# A nanobody against a tail protein

The target is a tail protein: MLKKLGLVDFHKALKQNIEFFTNKRAYDFVPDGTAAPFYVIEVVDKYPEGTKVMWAEVFSVWIHAIAEEDNSKIGVYSLVEELEEALTMELELPDGFELIRQEQTGIQSLQKDESGEWHAIISYDFKIAYGFKSKI

The starting nanobody, numbered sequentially: QVQLQESGGGLVQAGGSLRLSCAASGYDLILYNMGWYRQAPGKEREFVAAIYIGGRTDYADSVKGRFTISRDNAKNTVYLQMNSLKPEDTAVYYCAAKKITRRSFDYWGQGTQVTVSS

Predicted complex (target, then binder):
């Protein structure tokens, strides 16, 4: 029986990577009153992208970077840069899963919200192999 | 401040369809989780549907398979497509928004009346 990487395990691996390399919290669900700065991880899609020899899926995510209220964008730019640097590091996955591709696919938004906090949304794709096909 | 205005309500026969719209102003909807709530006379306001910033949706059990929430960030508008309407769906429908950092919806529209005749 071939096991796919579960959404819980994927989210945990991504959260651990971001928190370790940025020294900022990365939430699935943000507690009320949480002070910026922090990240929020949102898995927005998962779809098959195997080959003739490989079972694989792509996890598409939006990562929110929430900066402190500021008159300038420097804080949110720093959060985005720290995230980008963290995501050059390979995710730590359970045995049987291999990260094939990890890439930023865009910046969806970068703007100030009604409370004065800067909010960036950065999209990433993670292609993860979960098995290899026997005999071609 | 995020301002929300619902439209598309009205009177419809049971089994019919309506499409509600929620136009937002002040800020771009891409920053907010959006929801629809409804309140029937003499009852508490209840959850109907939500659409999250990344596109994931949730529905109350009573409307699953009949209602579809969607958003168009370019038009700064959220929709509720309501099919197979029942008299029990009669209510004032409210659009709501919250920041990703909030458990509760902080911004509410004025509401639009939906009446389903038997």
């Amino acid at each position: 029986m071939l096991k796919k990487l579960g959404l819980v395990d994927f989210h945990k691996a991504l959260k651990q990577n971001i928190e370790f390399f940025t020294n900022k919290r990365a939430y699935d669900f943000v507690p009320d009153g949480t002070a910026a700065p922090f990240y929020v991880i949102e898995v927005v899609d998962k779809y098959p992208e195997g080959t003739k020899v490989m079972w694989a899926e792509v996890f598409s995510v939006w990562i929110h970077a929430i900066a402190e209220e500021d008159n300038s964008k420097i804080g949110v730019y720093s959060l985005v840069e720290e995230l980008e640097e963290a995501l050059t590091m390979e995710l730590e996955l359970p045995d049987g899963f291999e990260l094939i591709r990890q890439e930023q696919t865009g910046i969806q938004s970068l703007q100030k919200d009604e409370s004065g906090e800067w909010h960036a949304i950065i999209s990433y794709d993670f292609k993860i192999a979960y098995g290899f096909k026997s005999k071609i | 401040q995020v301002q929300l205005q619902e439209s598309g309500g009205g009177l419809v026969q049971a089994g019919g369809s309506l499409r509600l719209s929620c136009a937002a102003s002040g800020y771009d909807l891409i920053l907010y989780n959006m929801g629809w709530y409804r309140q029937a006379p003499g009852k508490e306001r209840e959850f109907v549907a939500a659409i999250y910033i990344g596109g994931r949706t949730d529905y109350a059990d009573s409307v699953k398979g009949r209602f579809t929430i969607s958003r168009d960030n370019a038009k700064n508008t959220v929709y509720l497509q309501m099919n197979s309407l029942k008299p029990e769906d009669t209510a004032v429908y409210y659009c709501a928004a919250k920041k990703i950092t909030r458990r509760s919806f902080d911004y509410w529209g004025q509401g639009t009346q939906v009446t389903v005749s038997s």

All structures and binding outcomes here are computational estimates, and none has been measured.

## The CDR1 and CDR2 loops

The Asp28→Ser, Gly54→Asp variant is predicted to bind far more weakly than the starting design. Originally, Asp28 in CDR1 hydrogen-bonds to target Gln111, and the Gly54 backbone in CDR2 to target Glu42. The variant has no reliable pose, but an aspartate beside that glutamate could be repelled.

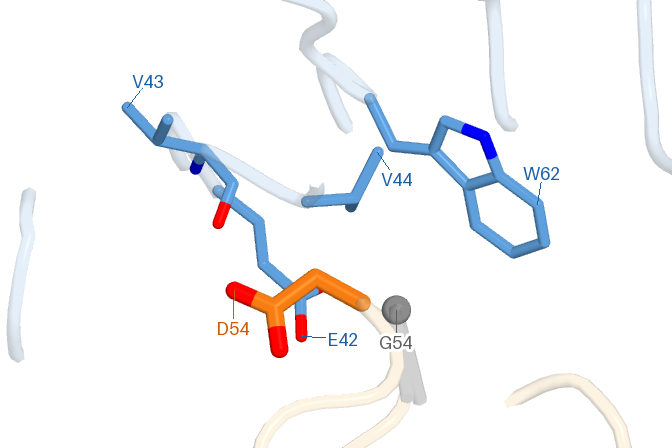
Gly54→Asp overlaid on the earlier pose, with the old residue gray, the new orange, and target Glu42, Val44 and Trp62 blue. Dashes in these pictures mark polar contacts in a single prediction; a bond that most other predictions lack is treated as absent in the text.

With Tyr27→Leu and Gly54→Ser, the predicted grip loosens sharply. The starting Tyr27 lies against target Asp113 and Glu114, and no dependable pose shows what replaces these contacts. Serine is neutral, so charge repulsion at position 54 cannot explain this loss.

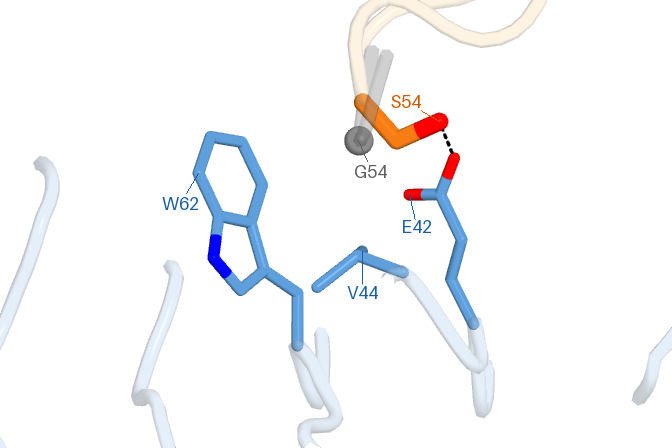
Gly54→Ser near target Glu42, Val44 and Trp62.

Where Asp28→Lys, Ile30→Leu and Arg103→Leu are made, computed affinity falls steeply. The original residues meet target Gln111, the Trp62 patch and the Phe29–Asp32 loop, respectively. With all three sites altered and the pose uncertain, no one edit can be blamed.

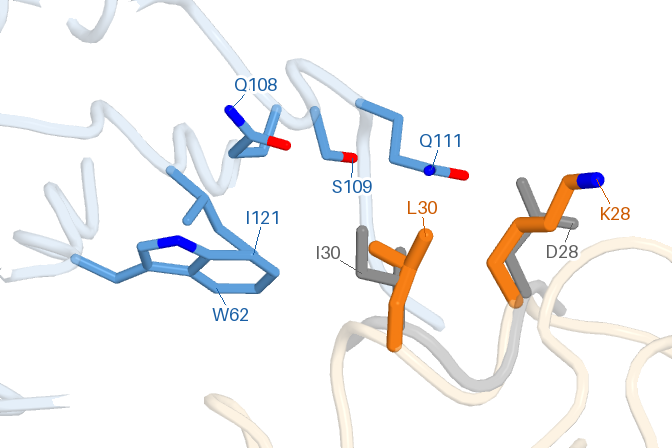
Ile30→Leu and Asp28→Lys overlaid on the earlier pose, near target Trp62, Ser109 and Gln111.

## Around the target's Glu114 loop

The Lys99→Pro variant is expected to bind more tightly than the starting design. In CDR3, Lys99 forms salt bridges with target Asp113 and Glu117, whereas proline only grazes Asp113 and Ser115. The nanobody shifts, losing the Gly54 hydrogen bond but gaining backbone bonds from its Gln1 and Val2 to target Glu114, while its Tyr52 meets target Phe29. A stiffer loop and new seating may outweigh the lost salt bridges. This variant becomes the current lead.

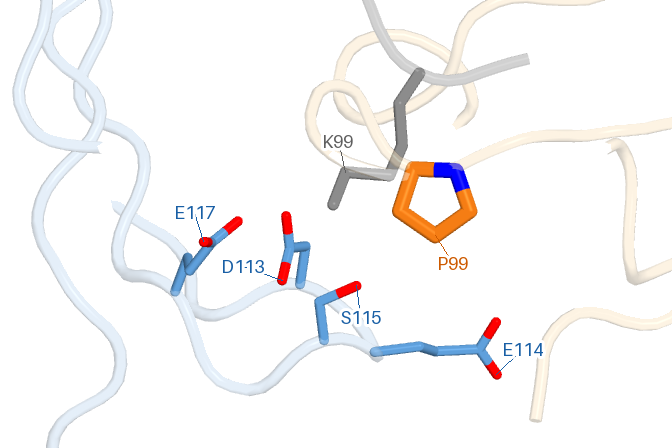
Lys99→Pro beside target Asp113, Ser115 and Glu117.

Taken on its own, Tyr27→Trp appears to strongly disfavor predicted binding. The tyrosine rests on target Asp113 and Glu114, and with tryptophan no credible pose emerges. The larger ring may not fit against this loop.

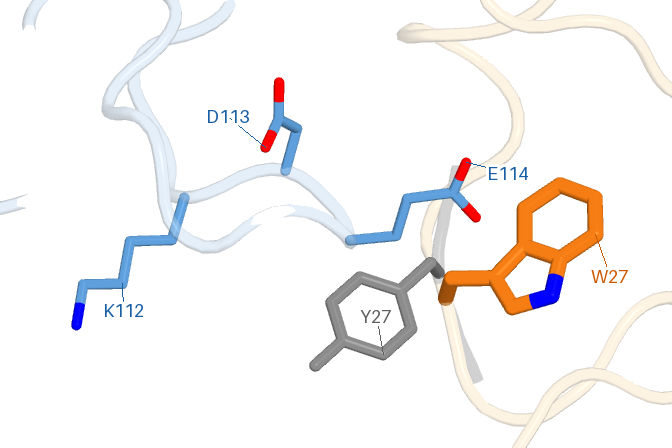
Tyr27→Trp beside target Lys112, Asp113 and Glu114.

The Leu31→Ile, Arg56→Asn, Arg103→Glu variant is predicted to bind more strongly than the current lead. Ile31 keeps leucine's contacts with target Asp113 and His119 but leaves Gln111, which the binder's Tyr27 now touches. The binder's Asp28 moves its hydrogen bond from Gln111 to target Ser109. Asn56 and Glu103 only brush the target, where the arginines lay against its Phe29 and Gly33. The gain may reflect a resettled CDR1, and all three edits are carried forward.

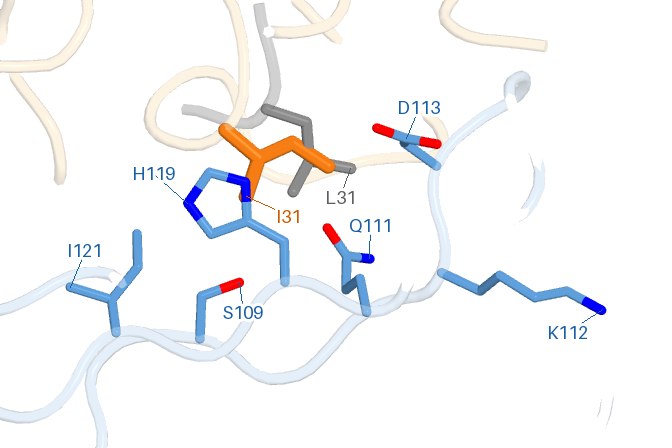
Leu31→Ile near target Gln111, Asp113 and His119.

## The target's strands and their acidic rim

With Ile30→Thr, Gly55→Pro and Thr101→Phe, the modelled grip loosens greatly, leaving no trustworthy pose. In the current lead, Ile30 sits against target Trp62 and Ile121, Gly55 skims Glu42, and Thr101 touches Phe38 while hydrogen-bonding to Glu117. Threonine offers less nonpolar surface, proline restricts the backbone, and phenylalanine lacks a hydroxyl, so any of them could contribute.

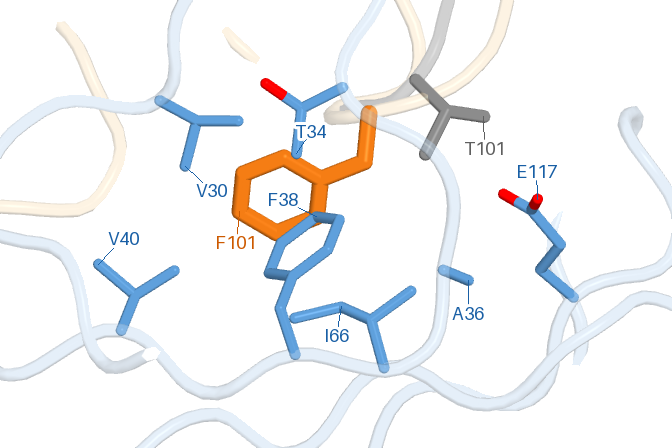
Thr101→Phe overlaid on the earlier pose, near target Phe38 and Glu117.

Where Ile100→Asp is made, predicted affinity drops sharply. Isoleucine covers target Val30, Phe38 and Ile66. Aspartate keeps only Ile66 and brings negative charge close to target Asp113 and Glu117, and the binder's Thr101 loses its bond to Glu117. A carboxylate seems ill suited to a nonpolar patch bordered by acids.

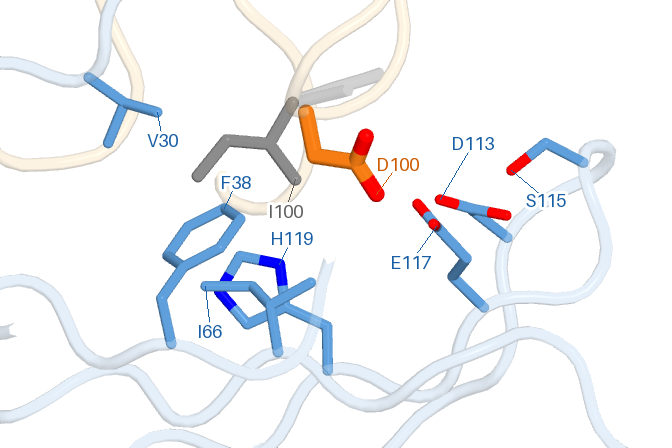
Ile100→Asp among target Phe38, Ile66, Asp113 and Glu117.

The Asp28→Ser, Ile31→Leu, Pro99→Arg variant is expected to bind far more weakly than the current lead. Arg99 gains a salt bridge to target Asp113 and Leu31 regains Gln111, but Ser28 loses the hydrogen bonds to Ser109 and Gln111. The binder's Ile30 also leaves target Trp62. The new charge pair apparently cannot make up for a loosened CDR1.

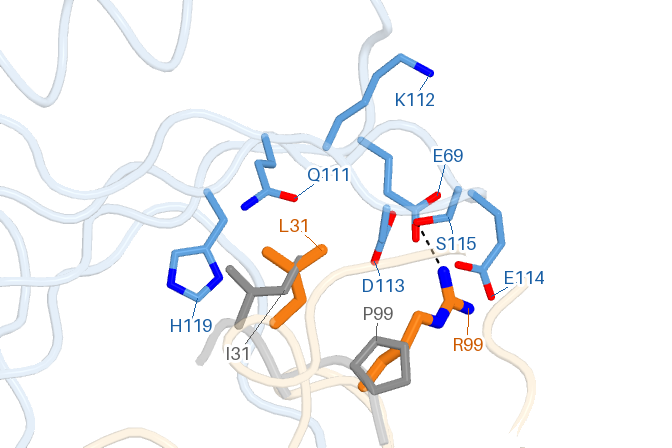
Ile31→Leu and Pro99→Arg near target Gln111, Asp113 and His119.

Taken together, Ile31→Leu and Glu103→Arg appear to strongly disfavor computed binding. Leu31 again reaches target Gln111, and Arg103 forms a salt bridge with Glu117. The pose shifts, however, costing the hydrogen bonds from the binder's Val2 and Asp28 to target Glu114 and Ser109. Since Asn56 remains, it seems insufficient alone to explain the earlier gain.

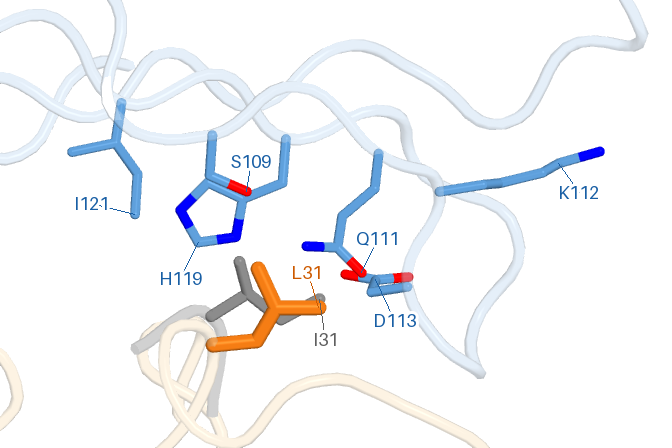
Ile31→Leu near target Ser109, Gln111 and His119.

The Tyr27→Asn, Ile100→Pro variant is predicted to bind more strongly than the current lead. Asn27 gives up tyrosine's contact with target Glu114 but keeps Gln111 and hydrogen-bonds to the Lys112 backbone. Pro100 only skims the patch that isoleucine covered, while the binder's Pro99 settles against target Asp113 and its Asn56 bonds to the backbone of target Asp28. The new hydrogen bonds or a more rigid CDR3 could be responsible. Both edits join the current lead.

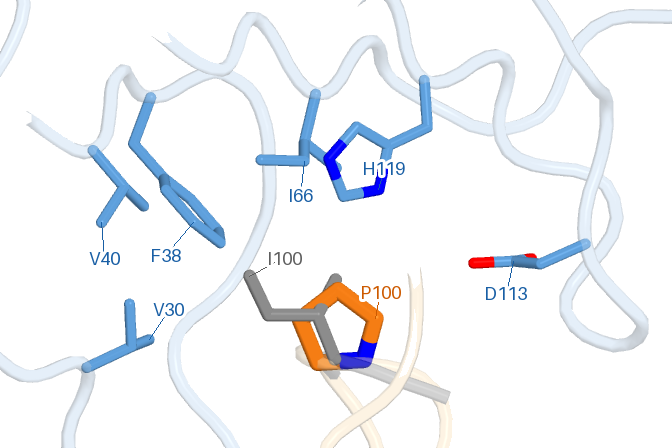
Ile100→Pro near target Val30, Phe38 and Ile66.

## Along the target's Asp28–Asp32 loop

With Lys98→Asn and Pro100→Leu, the expected grip loosens markedly. Asparagine loses the lysine's salt bridge to target Asp32 and finds no lasting partner. Leu100 presses on target Ile66, but the binder's Arg102 loses its bond to the Glu114 backbone. Lost charge pairing and an altered loop shape are both plausible causes.

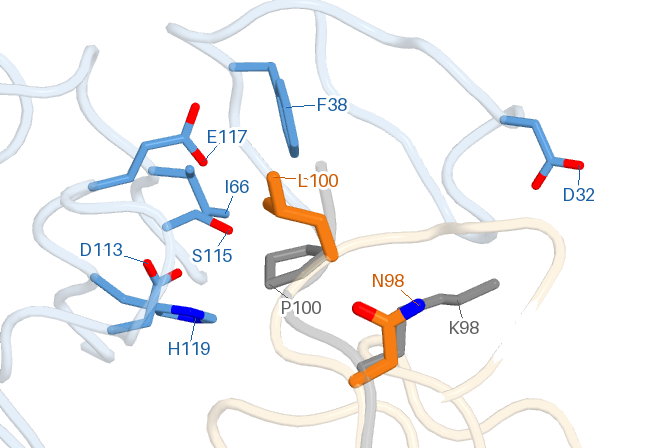
Pro100→Leu and Lys98→Asn near target Asp32, Phe38 and Ile66.

Where Gly54→Phe is made, modelled affinity falls a long way. Glycine lies lightly against target Val40, Ile41 and Glu42, whereas the ring rests on target Asp28, Phe29 and Val30. The binder's Tyr52 loses Phe29, and its Asn56 loses the backbone hydrogen bond. The added bulk seems to disrupt its neighbors' contacts.

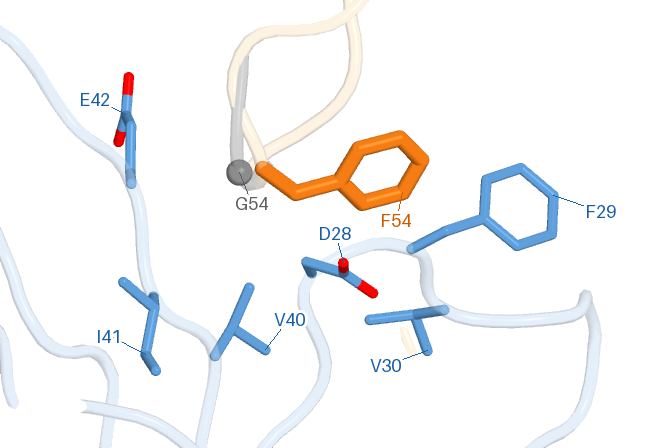
Gly54→Phe between target Asp28–Val30 and Val40–Glu42.

## Polar contacts from Ser109 to Glu117

The Tyr32→Trp, Thr101→Val, Arg102→Leu variant is expected to bind much more weakly than the current lead. The original residues hydrogen-bond to target Glu114, Glu117, and Ser115 plus the Glu114 backbone, respectively. No convincing pose remains, perhaps because the more hydrophobic replacements cannot sustain this network.

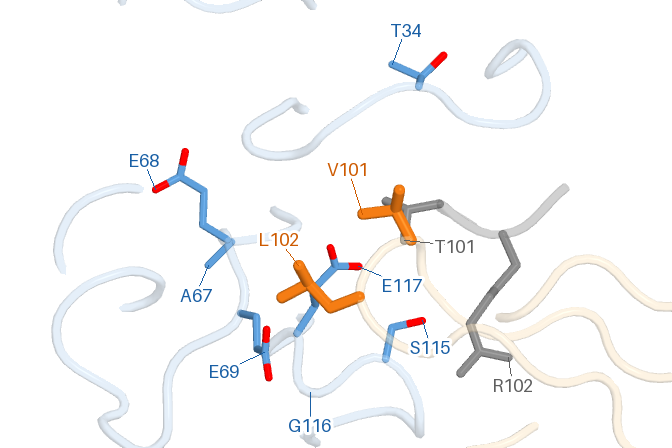
Thr101→Val and Arg102→Leu overlaid on the earlier pose, near target Ser115 and Glu117.

Taken on its own, the binder's Asp28→His appears neutral for predicted binding. Histidine keeps the hydrogen bond to target Ser109 and contact with Gln111, though the backbone bond to Gln111 goes. This suggests that hydrogen bonding matters more here than negative charge. The current lead retains aspartate.

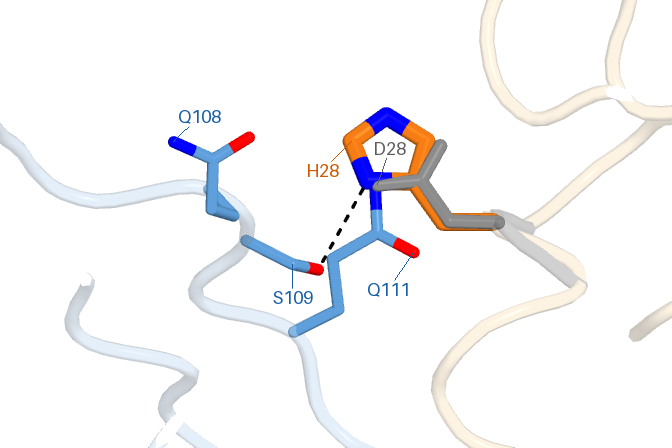
The binder's Asp28→His beside target Ser109 and Gln111.

The Tyr32→Arg, Tyr107→Met variant is predicted to bind far more weakly than the current lead. Both tyrosines lie against target Glu114, with Tyr32 also hydrogen-bonding to it. Arginine could in principle pair with that glutamate, yet the pose is unresolved, hinting that flexible chains substitute poorly for the rings.

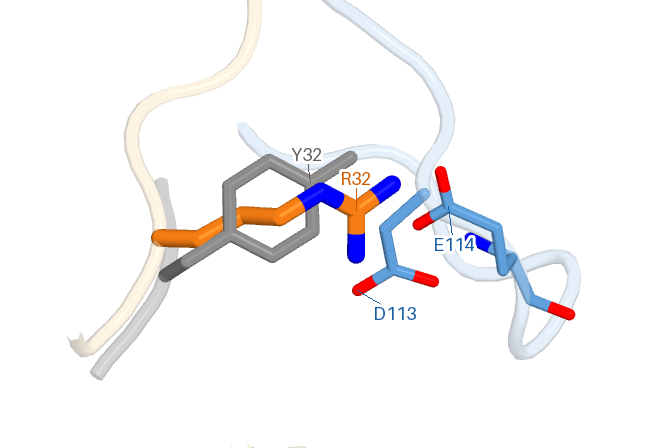
Tyr32→Arg overlaid on the earlier pose, beside target Asp113 and Glu114.

## CDR2 against Val40 and His64

With Tyr52→His, Ile53→Phe and Tyr107→Leu, the predicted grip loosens. His52 keeps target Phe29 and adds a bond to the Val30 backbone, Phe53 spreads beyond Val40 and His64 to Val30, Ile66 and His119, and Leu107 still touches Glu114. The binder's Asn73 leaves target Trp62, but the contacts do not clearly explain the decline.

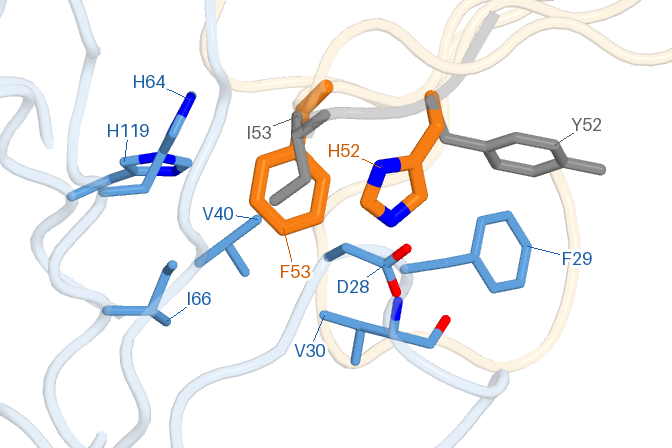
Ile53→Phe and Tyr52→His near target Phe29, Val30, Val40 and His64.

Where Ile53→Leu, Gly54→Ala and Pro99→Arg are made, computed affinity slips. Leu53 keeps target Val40 and His64 and adds His119, Ala54 makes only glancing contact as glycine did, and Arg99 forms salt bridges with Asp113 and Glu117. Meanwhile, the binder's Val2 and Asp28 lose their bonds to target Glu114 and Ser109. New salt bridges again seem not to repay losses elsewhere.

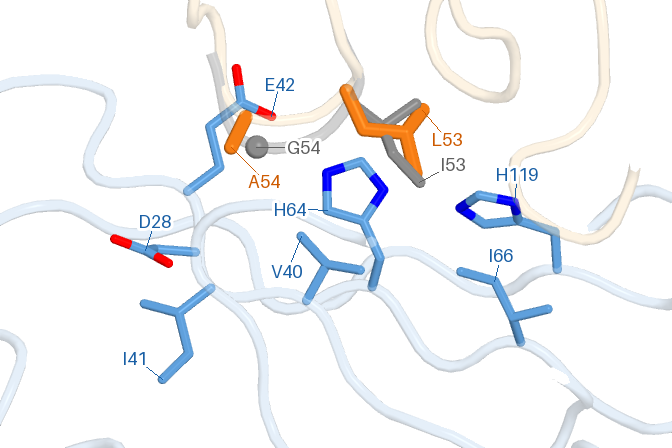
Ile53→Leu and Gly54→Ala near target Val40, Glu42 and His64.

## The assembled interface

The best design overall carries Tyr27→Asn, Leu31→Ile, Arg56→Asn, Lys99→Pro, Ile100→Pro and Arg103→Glu. It has a confidently modelled interface and is predicted to bind far better than the starting nanobody.

Its sequence is: QVQLQESGGGLVQAGGSLRLSCAASGNDLIIYNMGWYRQAPGKEREFVAAIYIGGNTDYADSVKGRFTISRDNAKNTVYLQMNSLKPEDTAVYYCAAKPPTRESFDYWGQGTQVTVSS

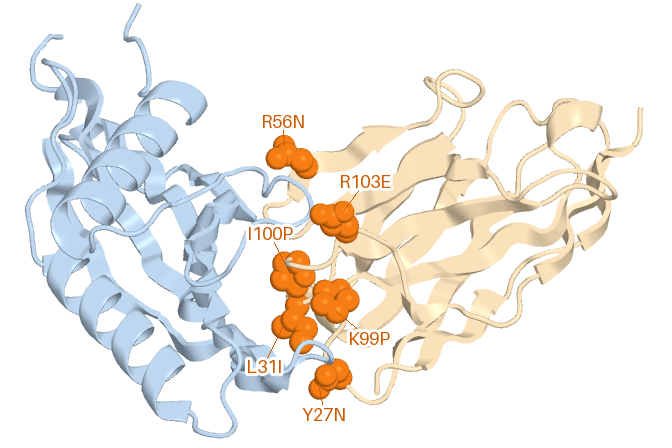
The final complex, with the target pale blue, the binder pale orange and the changed side chains as orange spheres.

The predictions favor a binder that surrounds the target's Glu114 loop with hydrogen bonds, from the Val2 backbone, Tyr32, Thr101 and Arg102, with Tyr107 packed alongside. On the neighboring strand they favor polar partners: Asn27 for the target's Lys112 backbone, and aspartate or histidine at binder position 28 for Ser109. Nonpolar contact comes from Ile30 on target Trp62 and Ile121, Ile31 on His119, Tyr52 on Phe29, and Ile53 on Val40 and His64. The binder's Lys98 and Arg71 pair with target Asp32 and Glu42.

The models also prefer glycine at binder position 54 and prolines at 99 and 100, although Pro100, like most of the retained edits, is only tested in combination. The clearest things to avoid are tryptophan at 27, a bulky ring at 54 and negative charge at 100. Extra salt bridges to target Asp113 and Glu117 bring no predicted gain in variants that give up the surrounding hydrogen bonds.